Mutations in a minibinder against alpha-ribazole phosphatase

The target was alpha-ribazole phosphatase from Bacteroidales.

Target sequence: MKIYIVRHTAVGVNGVCYGQTDVPLKETFESEAEVVKQKLQDIQFDAVFSSPLSRAKRLAEYCGFTDIQLYDRLKELHFGDWEMKEWDRIDMEEWDKDWIRIPTPNGESFDQMYARVASFIDELVKKDYSSVVVFAHGGVINCFRVYFGQTDLQGAFDKLAEYGEILEFESN

Starting binder sequence: QRLTPRELMRAAYRQARPSRDSKTSEEVIEIFKSTLSSLLEENGYDADEELESQRFLPVFSILLFI

Structure prediction before any mutation:
Amino acid sequence: MKIYIVRHTAVGVNGVCYGQTDVPLKETFESEAEVVKQKLQDIQFDAVFSSPLSRAKRLAEYCGFTDIQLYDRLKELHFGDWEMKEWDRIDMEEWDKDWIRIPTPNGESFDQMYARVASFIDELVKKDYSSVVVFAHGGVINCFRVYFGQTDLQGAFDKLAEYGEILEFESN
Amino acid sequence: QRLTPRELMRAAYRQARPSRDSKTSEEVIEIFKSTLSSLLEENGYDADEELESQRFLPVFSILLFI
């Protein structure tokens, strides 16, 4: 199975923790989304999946997909009480000691996020699909990189996909 | 008395963050690393040792791009 995963386009908020909060897209959405659409238009997908967050779902819709399967397990990291606060005003001292295992207040840790994304991939790779596309987020893409052995949890955030970037993974 | 490595990391984040609107993630990460290295040295730390031991890059990536 060939798995394509797409990071949403740029968002209209700056320097703010947003996680699972629905935030507006940047005014460049149509120009960014057109580039993604052009890259995907010659590929036939057996199924289309998306995070239900509008920044990912709207990109999938712009690309012309109509049968988009929404999965909460594909949402970005839940930052809980930190969401919509400015990053430089958040006290992260305890969390950054072990950000993999320590959840944010009323949020999730990275290993909790990985468990739900890995659960989605476990189900996906059992399907009889040839090619699929997933519209999601930077953190979700890093969970895919961990799942397919490109990095471990500790190294997952040494890289981050660009807005509108398309990554490919292959399951045997 | 002097600023801690974590306080210097936050200062480097604030200086690097504006570049995100015009630069790639890799370019912004390099600006952050360069800025933090300079701040660490100015404050009497061994920048190479602190960057390795404190693992600031994953936290910075999370703060900047998620």
């Amino acid at each position: 199975m060939k798995i394509y995963i797409v990071r949403h386009t740029a968002v209209g908020v700056n320097g703010v923790c947003y996680g699972q909060t629905d935030v507006p897209l940047k005014e460049t959405f149509e120009s960014e989304a057109e580039v993604v659409k052009q890259k995907l238009q010659d590929i036939q997908f057996d199924a289309v999946f998306s995070s239900p967050l509008s920044r990912a779902k709207r990109l999938a819709e712009y690309c012309g997909f109509t049968d988009i399967q929404l999965y909460d397990r594909l949402k970005e990291l839940h930052f809980g009480d930190w969401e919509m606060k400015e990053w430089d005003r958040i006290d992260m001292e305890e969390w950054d000691k072990d950000w993999i295992r320590i959840p944010t207040p009323n949020g999730e840790s990275f290993d909790q996020m990985y468990a739900r994304v890995a659960s989605f991939i476990d189900e996906l790779v059992k399907k009889d699909y040839s090619s699929v596309v997933v519209f999601a987020h930077g953190g979700v893409i890093n969970c895919f990189r961990v799942y397919f052995g490109q990095t471990d949890l500790q190294g997952a955030f040494d890289k981050l996909a660009e807005y509108g970037e398309i990554l490919e993974f292959e399951s045997n | 008395q002097r600023l801690t490595p974590r306080e210097l990391m936050r200062a480097a984040y604030r200086q690097a963050r504006p570049s995100r609107d015009s630069k790639t993630s890799e370019e912004v990460i390099e600006i952050f690393k360069s800025t933090l290295s300079s701040l660490l040295e100015e404050n009497g730390y061994d920048a190479d040792e602190e960057l390795e031991s404190q693992r600031f890059l994953p936290v910075f990536s999370i703060l900047l791009f998620i």

All structures and changes in binding described here were predicted by computer, not measured.

The first step mutated binder leucine 63 to methionine, in the fourth helix, and was favored by the calculation. Both residues lay against target Trp87 and Met92 and hydrogen bonded to Trp87 through the backbone. Binder Ile62 gained contact with Trp87, although Ile66 lost a backbone bond to target Tyr18. The flexible methionine may have let its neighbor settle better. This design became the incumbent.

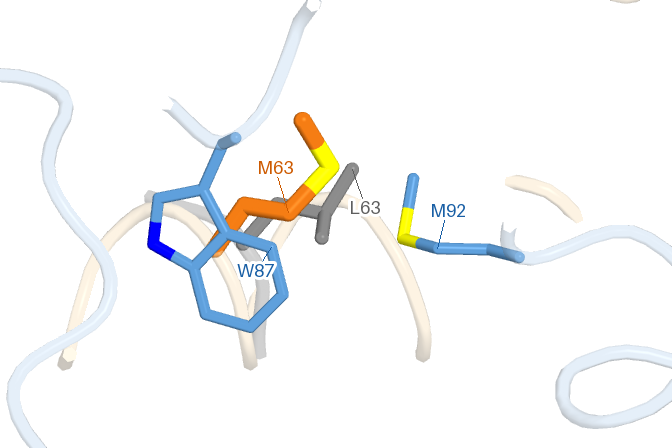
Leucine 63 to methionine beside target Trp87 and Met92, with the old side chain gray, the new one orange and target residues blue. Here and below, any dashes link polar atoms that lie close in one sampled model; a bond that most other predictions lack is treated as absent in the text.

Changing the same position again, methionine 63 to tyrosine, weakened the modelled interaction. Tyrosine kept the same partners, but binder Arg10 lost hydrogen bonds to the backbone of target Trp87 and Asp88. The bulky ring may have disturbed the approach of the first helix, and Met63 was retained.

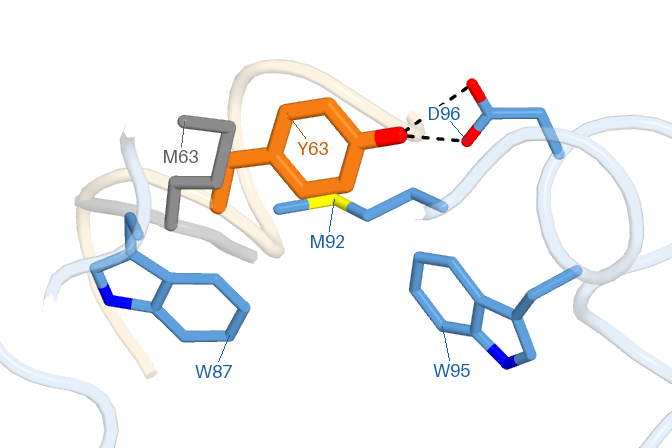
Methionine 63 to tyrosine, with target Trp87, Met92, Trp95 and Asp96.

The next step combined serine 61 to glutamate, in the fourth helix, with isoleucine 66 to valine, at the binder's C-terminus, and scored below the incumbent. Glu61 lost the serine's hydrogen bond to the backbone of target Phe157 and brought a negative charge beside target Asp158. The shorter Val66 still touched target Phe79 but no longer reached Glu76. Either change could have been responsible, and neither was kept.

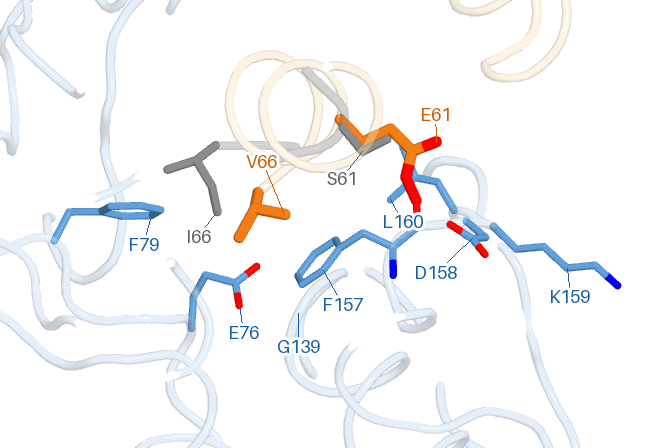
Serine 61 to glutamate and isoleucine 66 to valine, with target Glu76, Phe79, Phe157 and Asp158.

Methionine 63 to glutamine together with isoleucine 66 to glutamine was disfavored by the calculation. Gln66 hydrogen bonded to the backbone of target Val16, Tyr18 and Gly19, and through its own backbone to target His8 and Arg55. However, Gln63 lost contact with target Met92 and the backbone bond to Trp87, while binder Arg10 and Tyr13 lost contacts with Trp87 and binder Ile62 parted from target Trp99. The new bonds apparently did not repay these losses, and the pair was dropped.

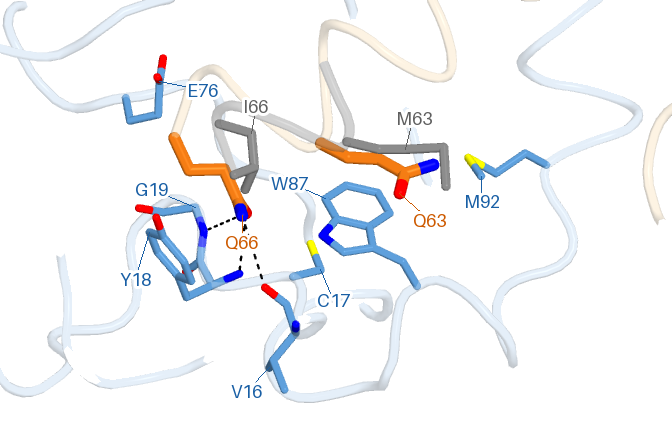
Methionine 63 and isoleucine 66 each to glutamine, with target Val16 through Gly19, Trp87 and Met92.

Serine 61 to alanine was predicted to be neutral. Alanine gave up the hydrogen bond and contact with target Phe157 and rested against Leu160 instead. The hydroxyl thus seemed dispensable when the side chain stayed small, but the incumbent kept Ser61.

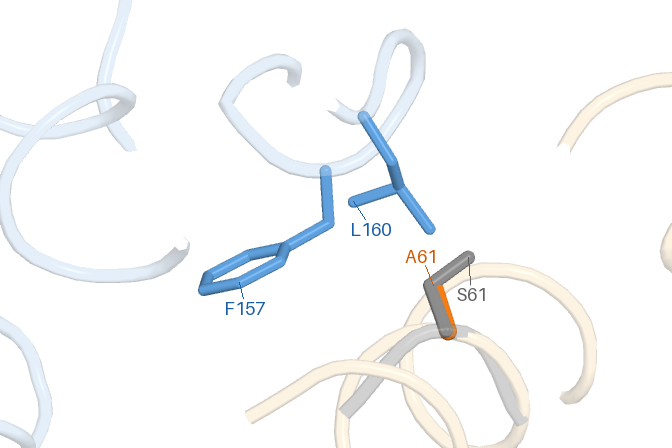
Serine 61 to alanine, with target Phe157 and Leu160.

In the binder's first helix, arginine 10 to lysine scored about level with the incumbent and was not adopted. Arginine had hydrogen bonded to the backbone of target Trp87, Asp88 and Ile90. Lysine preserved the bonds to Asp88 and Ile90, suggesting that either long, positive donor could serve these carbonyls.

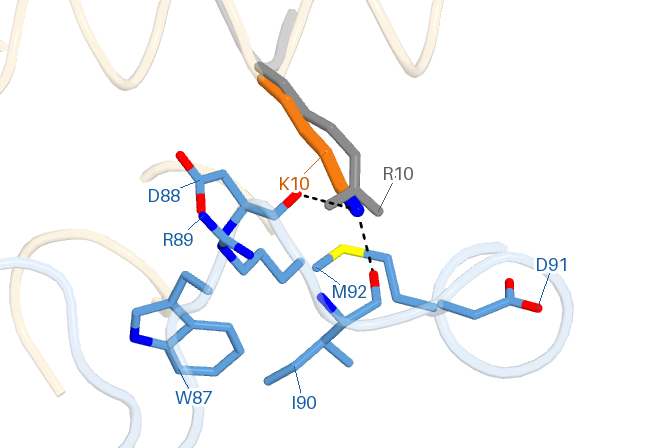
Arginine 10 to lysine, with target Trp87 through Met92.

Arginine 10 to aspartate was predicted to be deleterious. Aspartate made no lasting contact with the target, as might be expected of a short, negative side chain that cannot donate hydrogen bonds to carbonyls. Read alongside the lysine result, this suggested that the backbone bonds were useful. Arg10 stayed.

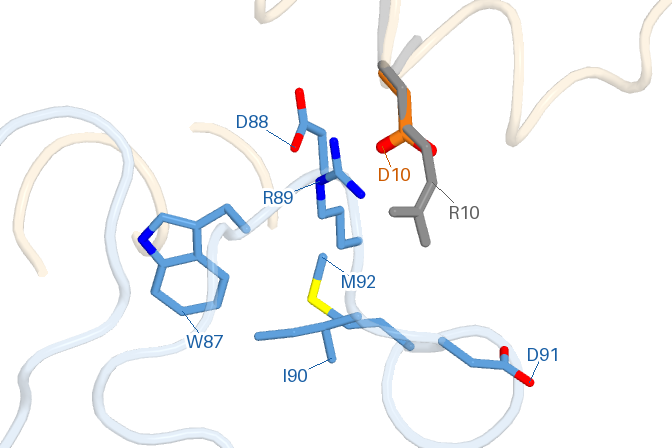
Arginine 10 to aspartate, with target Trp87 through Met92.

With glutamine 54 to serine, in the third helix, the modelled interaction got stronger. Neither residue touched the target consistently. Elsewhere, binder Arg6 gained a salt bridge to target Glu93, and binder Ile62 lost contact with Trp87. These shifts did not clearly explain the gain, which may have been indirect. Ser54 joined Met63 in the incumbent.

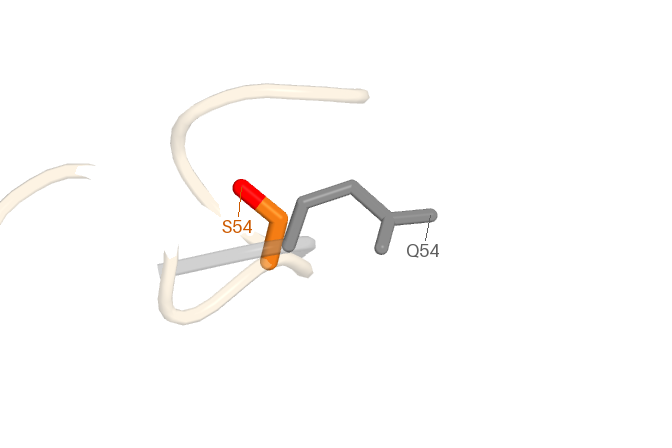
Glutamine 54 to serine, with no target residue near enough to be drawn.

Serine 25 to proline, in the second helix, paired with isoleucine 66 to glutamine, scored below the incumbent. Ser25 had hydrogen bonded to target Glu162 through both backbone and side chain. Proline, which has neither an amide hydrogen nor a hydroxyl, merely leaned against it. Gln66 again bonded to the backbone of target Val16, Tyr18 and Gly19, but binder Phe65 lost a backbone bond to Tyr18 and Arg6 lost its new salt bridge. Losing the bonds to Glu162 was a plausible cost, though it was not tested alone. Both mutations were discarded.

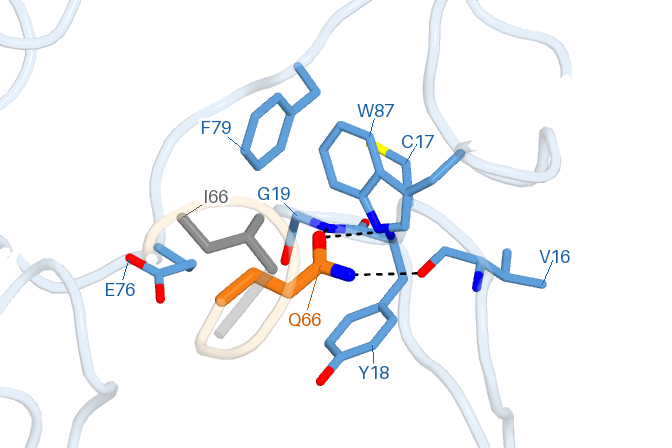
Isoleucine 66 to glutamine, with target Val16 through Gly19, Glu76 and Phe79.

Methionine 9 to arginine, in the first helix, was disfavored by the calculation. Methionine had only grazed target Met92, whereas arginine formed a salt bridge with target Asp96. Meanwhile binder Val59 lost contact with Asp96, and Phe65 lost its backbone bond to target Tyr18. The new ion pair may have come at the expense of the fourth helix's fit, and Met9 remained.

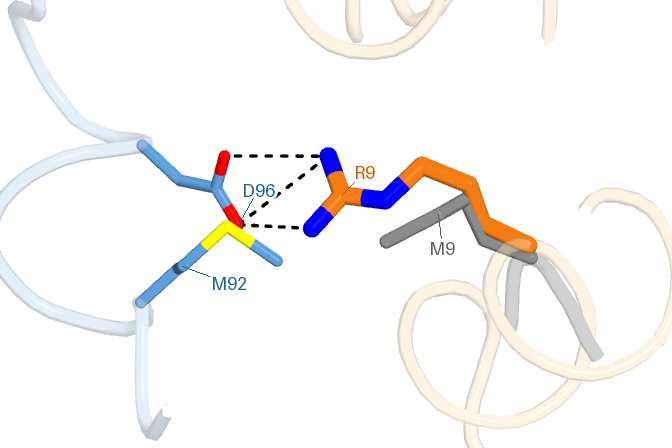
Methionine 9 to arginine, with target Met92 and Asp96.

Phenylalanine 56 to tyrosine, in the fourth helix, left the modelled interaction about the same. Phenylalanine had just brushed target Asp96, and tyrosine found no regular partner, consistent with a position at the margin of the interface. The incumbent was unchanged.

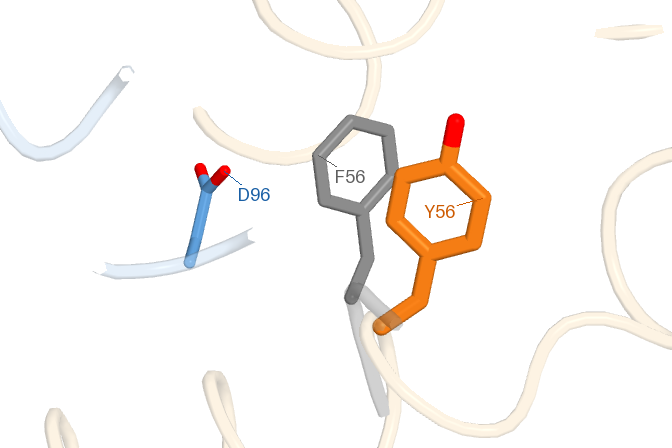
Phenylalanine 56 to tyrosine, with target Asp96.

The next step made two adjacent mutations, phenylalanine 65 to serine and isoleucine 66 to glutamine, and scored far above the incumbent. At the end of the fourth helix, Phe65 had lain against target Arg7 and Leu160. Ser65 nestled against target Gly138, Phe157 and Leu160, with a hydrogen bond between its backbone and that of Gly138. Ile66 had touched target Glu76 and Phe79 and made main-chain bonds with Tyr18 and Gly19. Gln66 kept Phe79, added contact with Cys17 and Tyr18, and bonded to the backbone of Val16, Tyr18 and Gly19, while its own backbone engaged target His8 and Arg55.

Gln66 had appeared in two disfavored designs, both retaining Phe65, so a smaller neighbor may have let the terminus occupy this polar pocket with less disruption. Those designs carried other mutations, however, and Ser65 was never introduced alone, so the credit belonged to the pair. Both entered the incumbent.

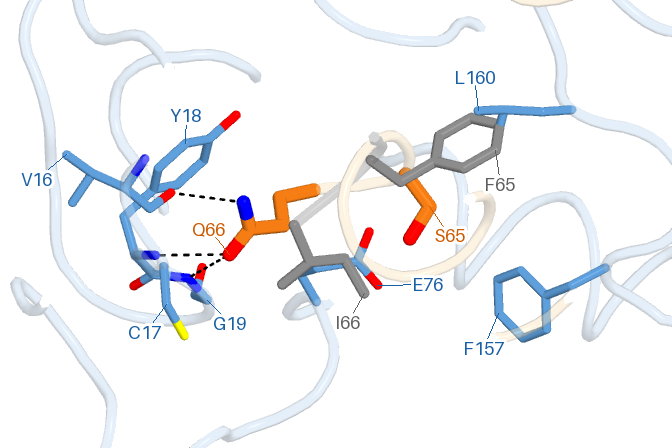
Phenylalanine 65 to serine and isoleucine 66 to glutamine, with target Val16 through Gly19, Phe157 and Leu160.

Proline 58 to threonine with valine 59 to leucine, both in the fourth helix, was predicted to be deleterious. Thr58 still met target Trp99, and Leu59 kept target Trp95 but lost Asp96. Farther along, binder Ser65 lost contact with target Leu160. Either the missing proline ring or the longer leucine could have shifted the helix, and neither mutation was carried forward.

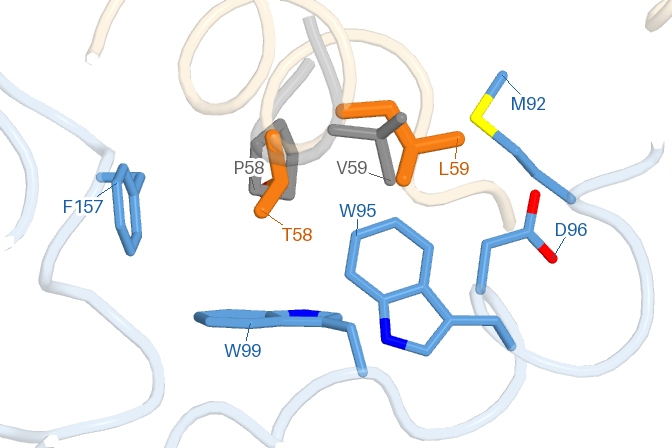
Proline 58 to threonine and valine 59 to leucine, with target Trp95, Asp96 and Trp99.

Methionine 63 to glutamine, now made alone, was predicted to be neutral. Glutamine stayed against target Trp87 and lost Met92, which binder Val59 picked up, perhaps in compensation. This cautioned against blaming Gln63 alone for the earlier double glutamine result, although the background had since changed. Met63 was kept.

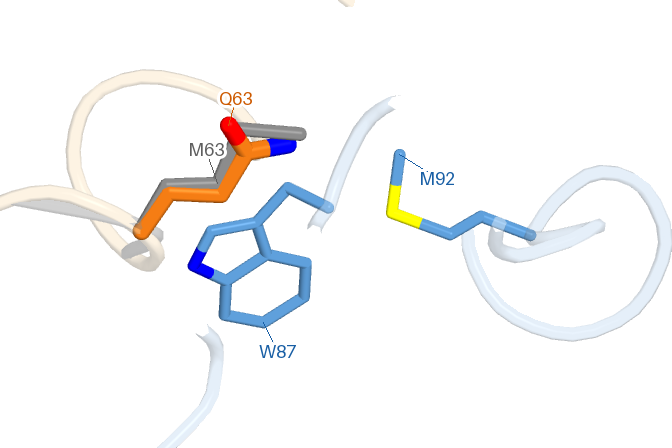
Methionine 63 to glutamine, with target Trp87 and Met92.

When isoleucine 62 to valine was combined with serine 65 to arginine, the modelled interaction got much weaker. Ile62 had sat among the rings of target Phe79, Trp95, Trp99 and Phe157, and the smaller valine exchanged Trp99 for Trp87. Arg65 lost the backbone bond to target Gly138, and binder Thr24 and Glu26 came away from target Glu162. A large cation near target Arg7 and a less well filled aromatic pocket were both plausible causes, but could not be separated. The incumbent stood.

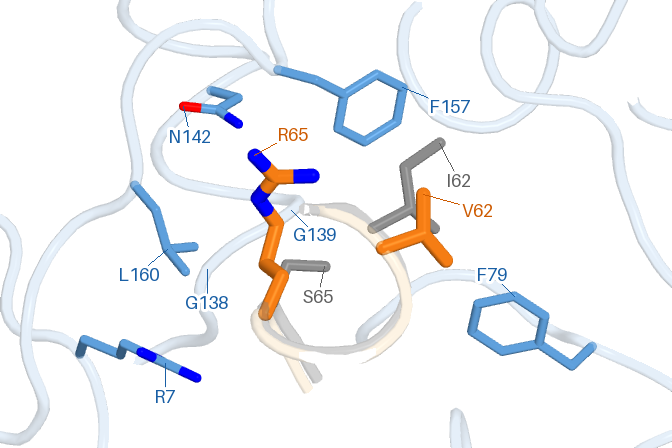
Isoleucine 62 to valine and serine 65 to arginine, with target Arg7, Phe79, Gly138 and Phe157.

Arginine 10 to lysine with glutamate 26 to aspartate, in the second helix, scored below the incumbent and was set aside. Lys10 preserved the bonds to the backbone of target Asp88 and Ile90. Asp26 lost the backbone bond to target Glu162, and binder Arg20 gave up a hydrogen bond to target Tyr163 while gaining a salt bridge to Glu162. Since lysine had been neutral in an earlier background, Asp26 was the likelier cause.

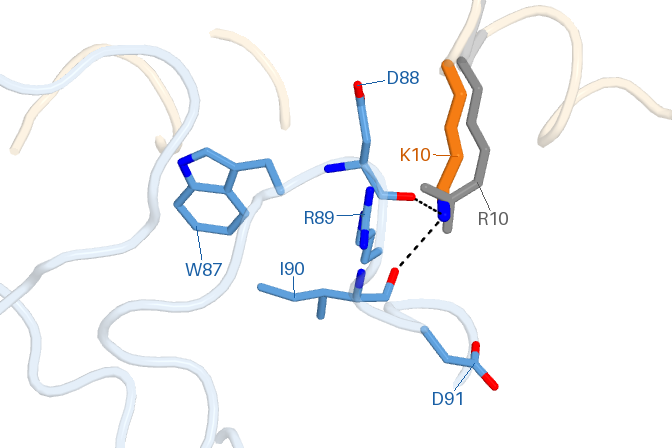
Arginine 10 to lysine, with target Trp87 through Asp91.

Valine 59 to phenylalanine was strongly disfavored by the calculation. The ring kept contact with target Trp95 and reached Met92 but lost Asp96. Binder Arg55 lost its hydrogen bond to the backbone of target Lys97, and Ser65 parted from target Leu160. Losses at both ends of the fourth helix suggested that the ring was too large for its site, and Val59 was retained.

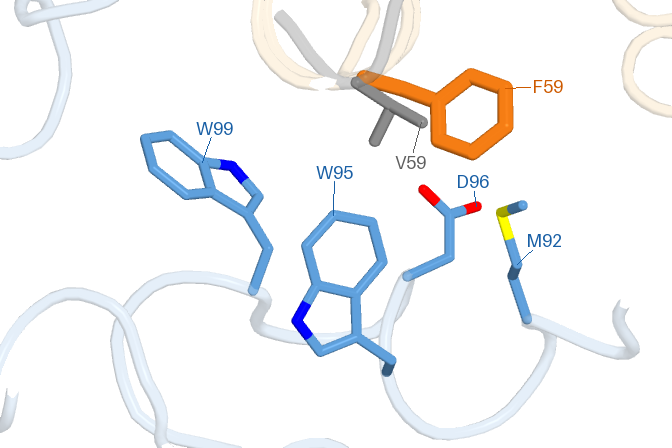
Valine 59 to phenylalanine, with target Met92, Trp95, Asp96 and Trp99.

The best design overall carried glutamine 54 to serine, leucine 63 to methionine, phenylalanine 65 to serine and isoleucine 66 to glutamine. It scored far above the starting binder, and its interface was predicted with confidence.

Final binder sequence: QRLTPRELMRAAYRQARPSRDSKTSEEVIEIFKSTLSSLLEENGYDADEELESSRFLPVFSIMLSQ

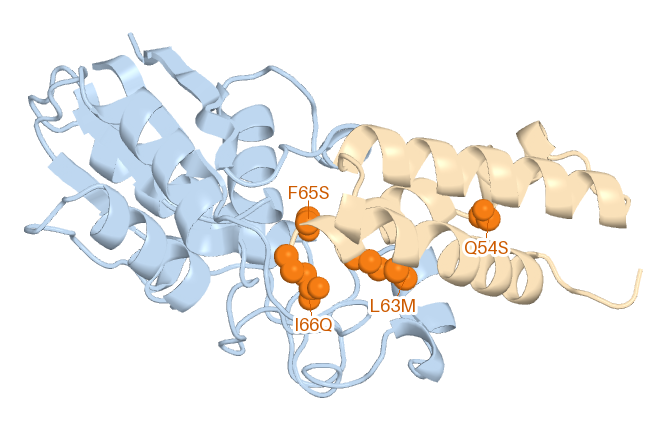
The whole final complex, with the target pale blue, the binder pale orange and the side chains that differ from the start as orange spheres.

Against this target, the predictions favored a binder whose last helix fitted an aromatic surface and ended in a polar tip. The largest gain came from a small serine at 65, beside target Gly138, paired with a glutamine at 66 that bonded to the target loop from Val16 to Gly19. Behind the tip, binder Pro58, Val59 and Ile62 supplied compact nonpolar side chains for the surface formed by target Phe79, Trp95, Trp99 and Phe157. Position 63 did best with a flexible, unbranched methionine or glutamine against target Trp87, and position 61 accepted serine or alanine. Serine was preferred to glutamine at 54, without a direct contact to explain it.

Around this core, the predictions favored a long, positive donor at binder position 10 for the backbone of target Asp88 and Ile90, and keeping Ser25 and Glu26 bonded to target Glu162. They disfavored aromatic bulk at 59 or 63, aspartate at 10 and arginine at 9. Proline at 25, aspartate at 26, glutamate at 61, valine at 62 and arginine at 65 were also suspect, though each was tested only in a pair. New salt bridges or hydrogen bonds did not by themselves ensure stronger predicted binding when existing contacts were lost in exchange.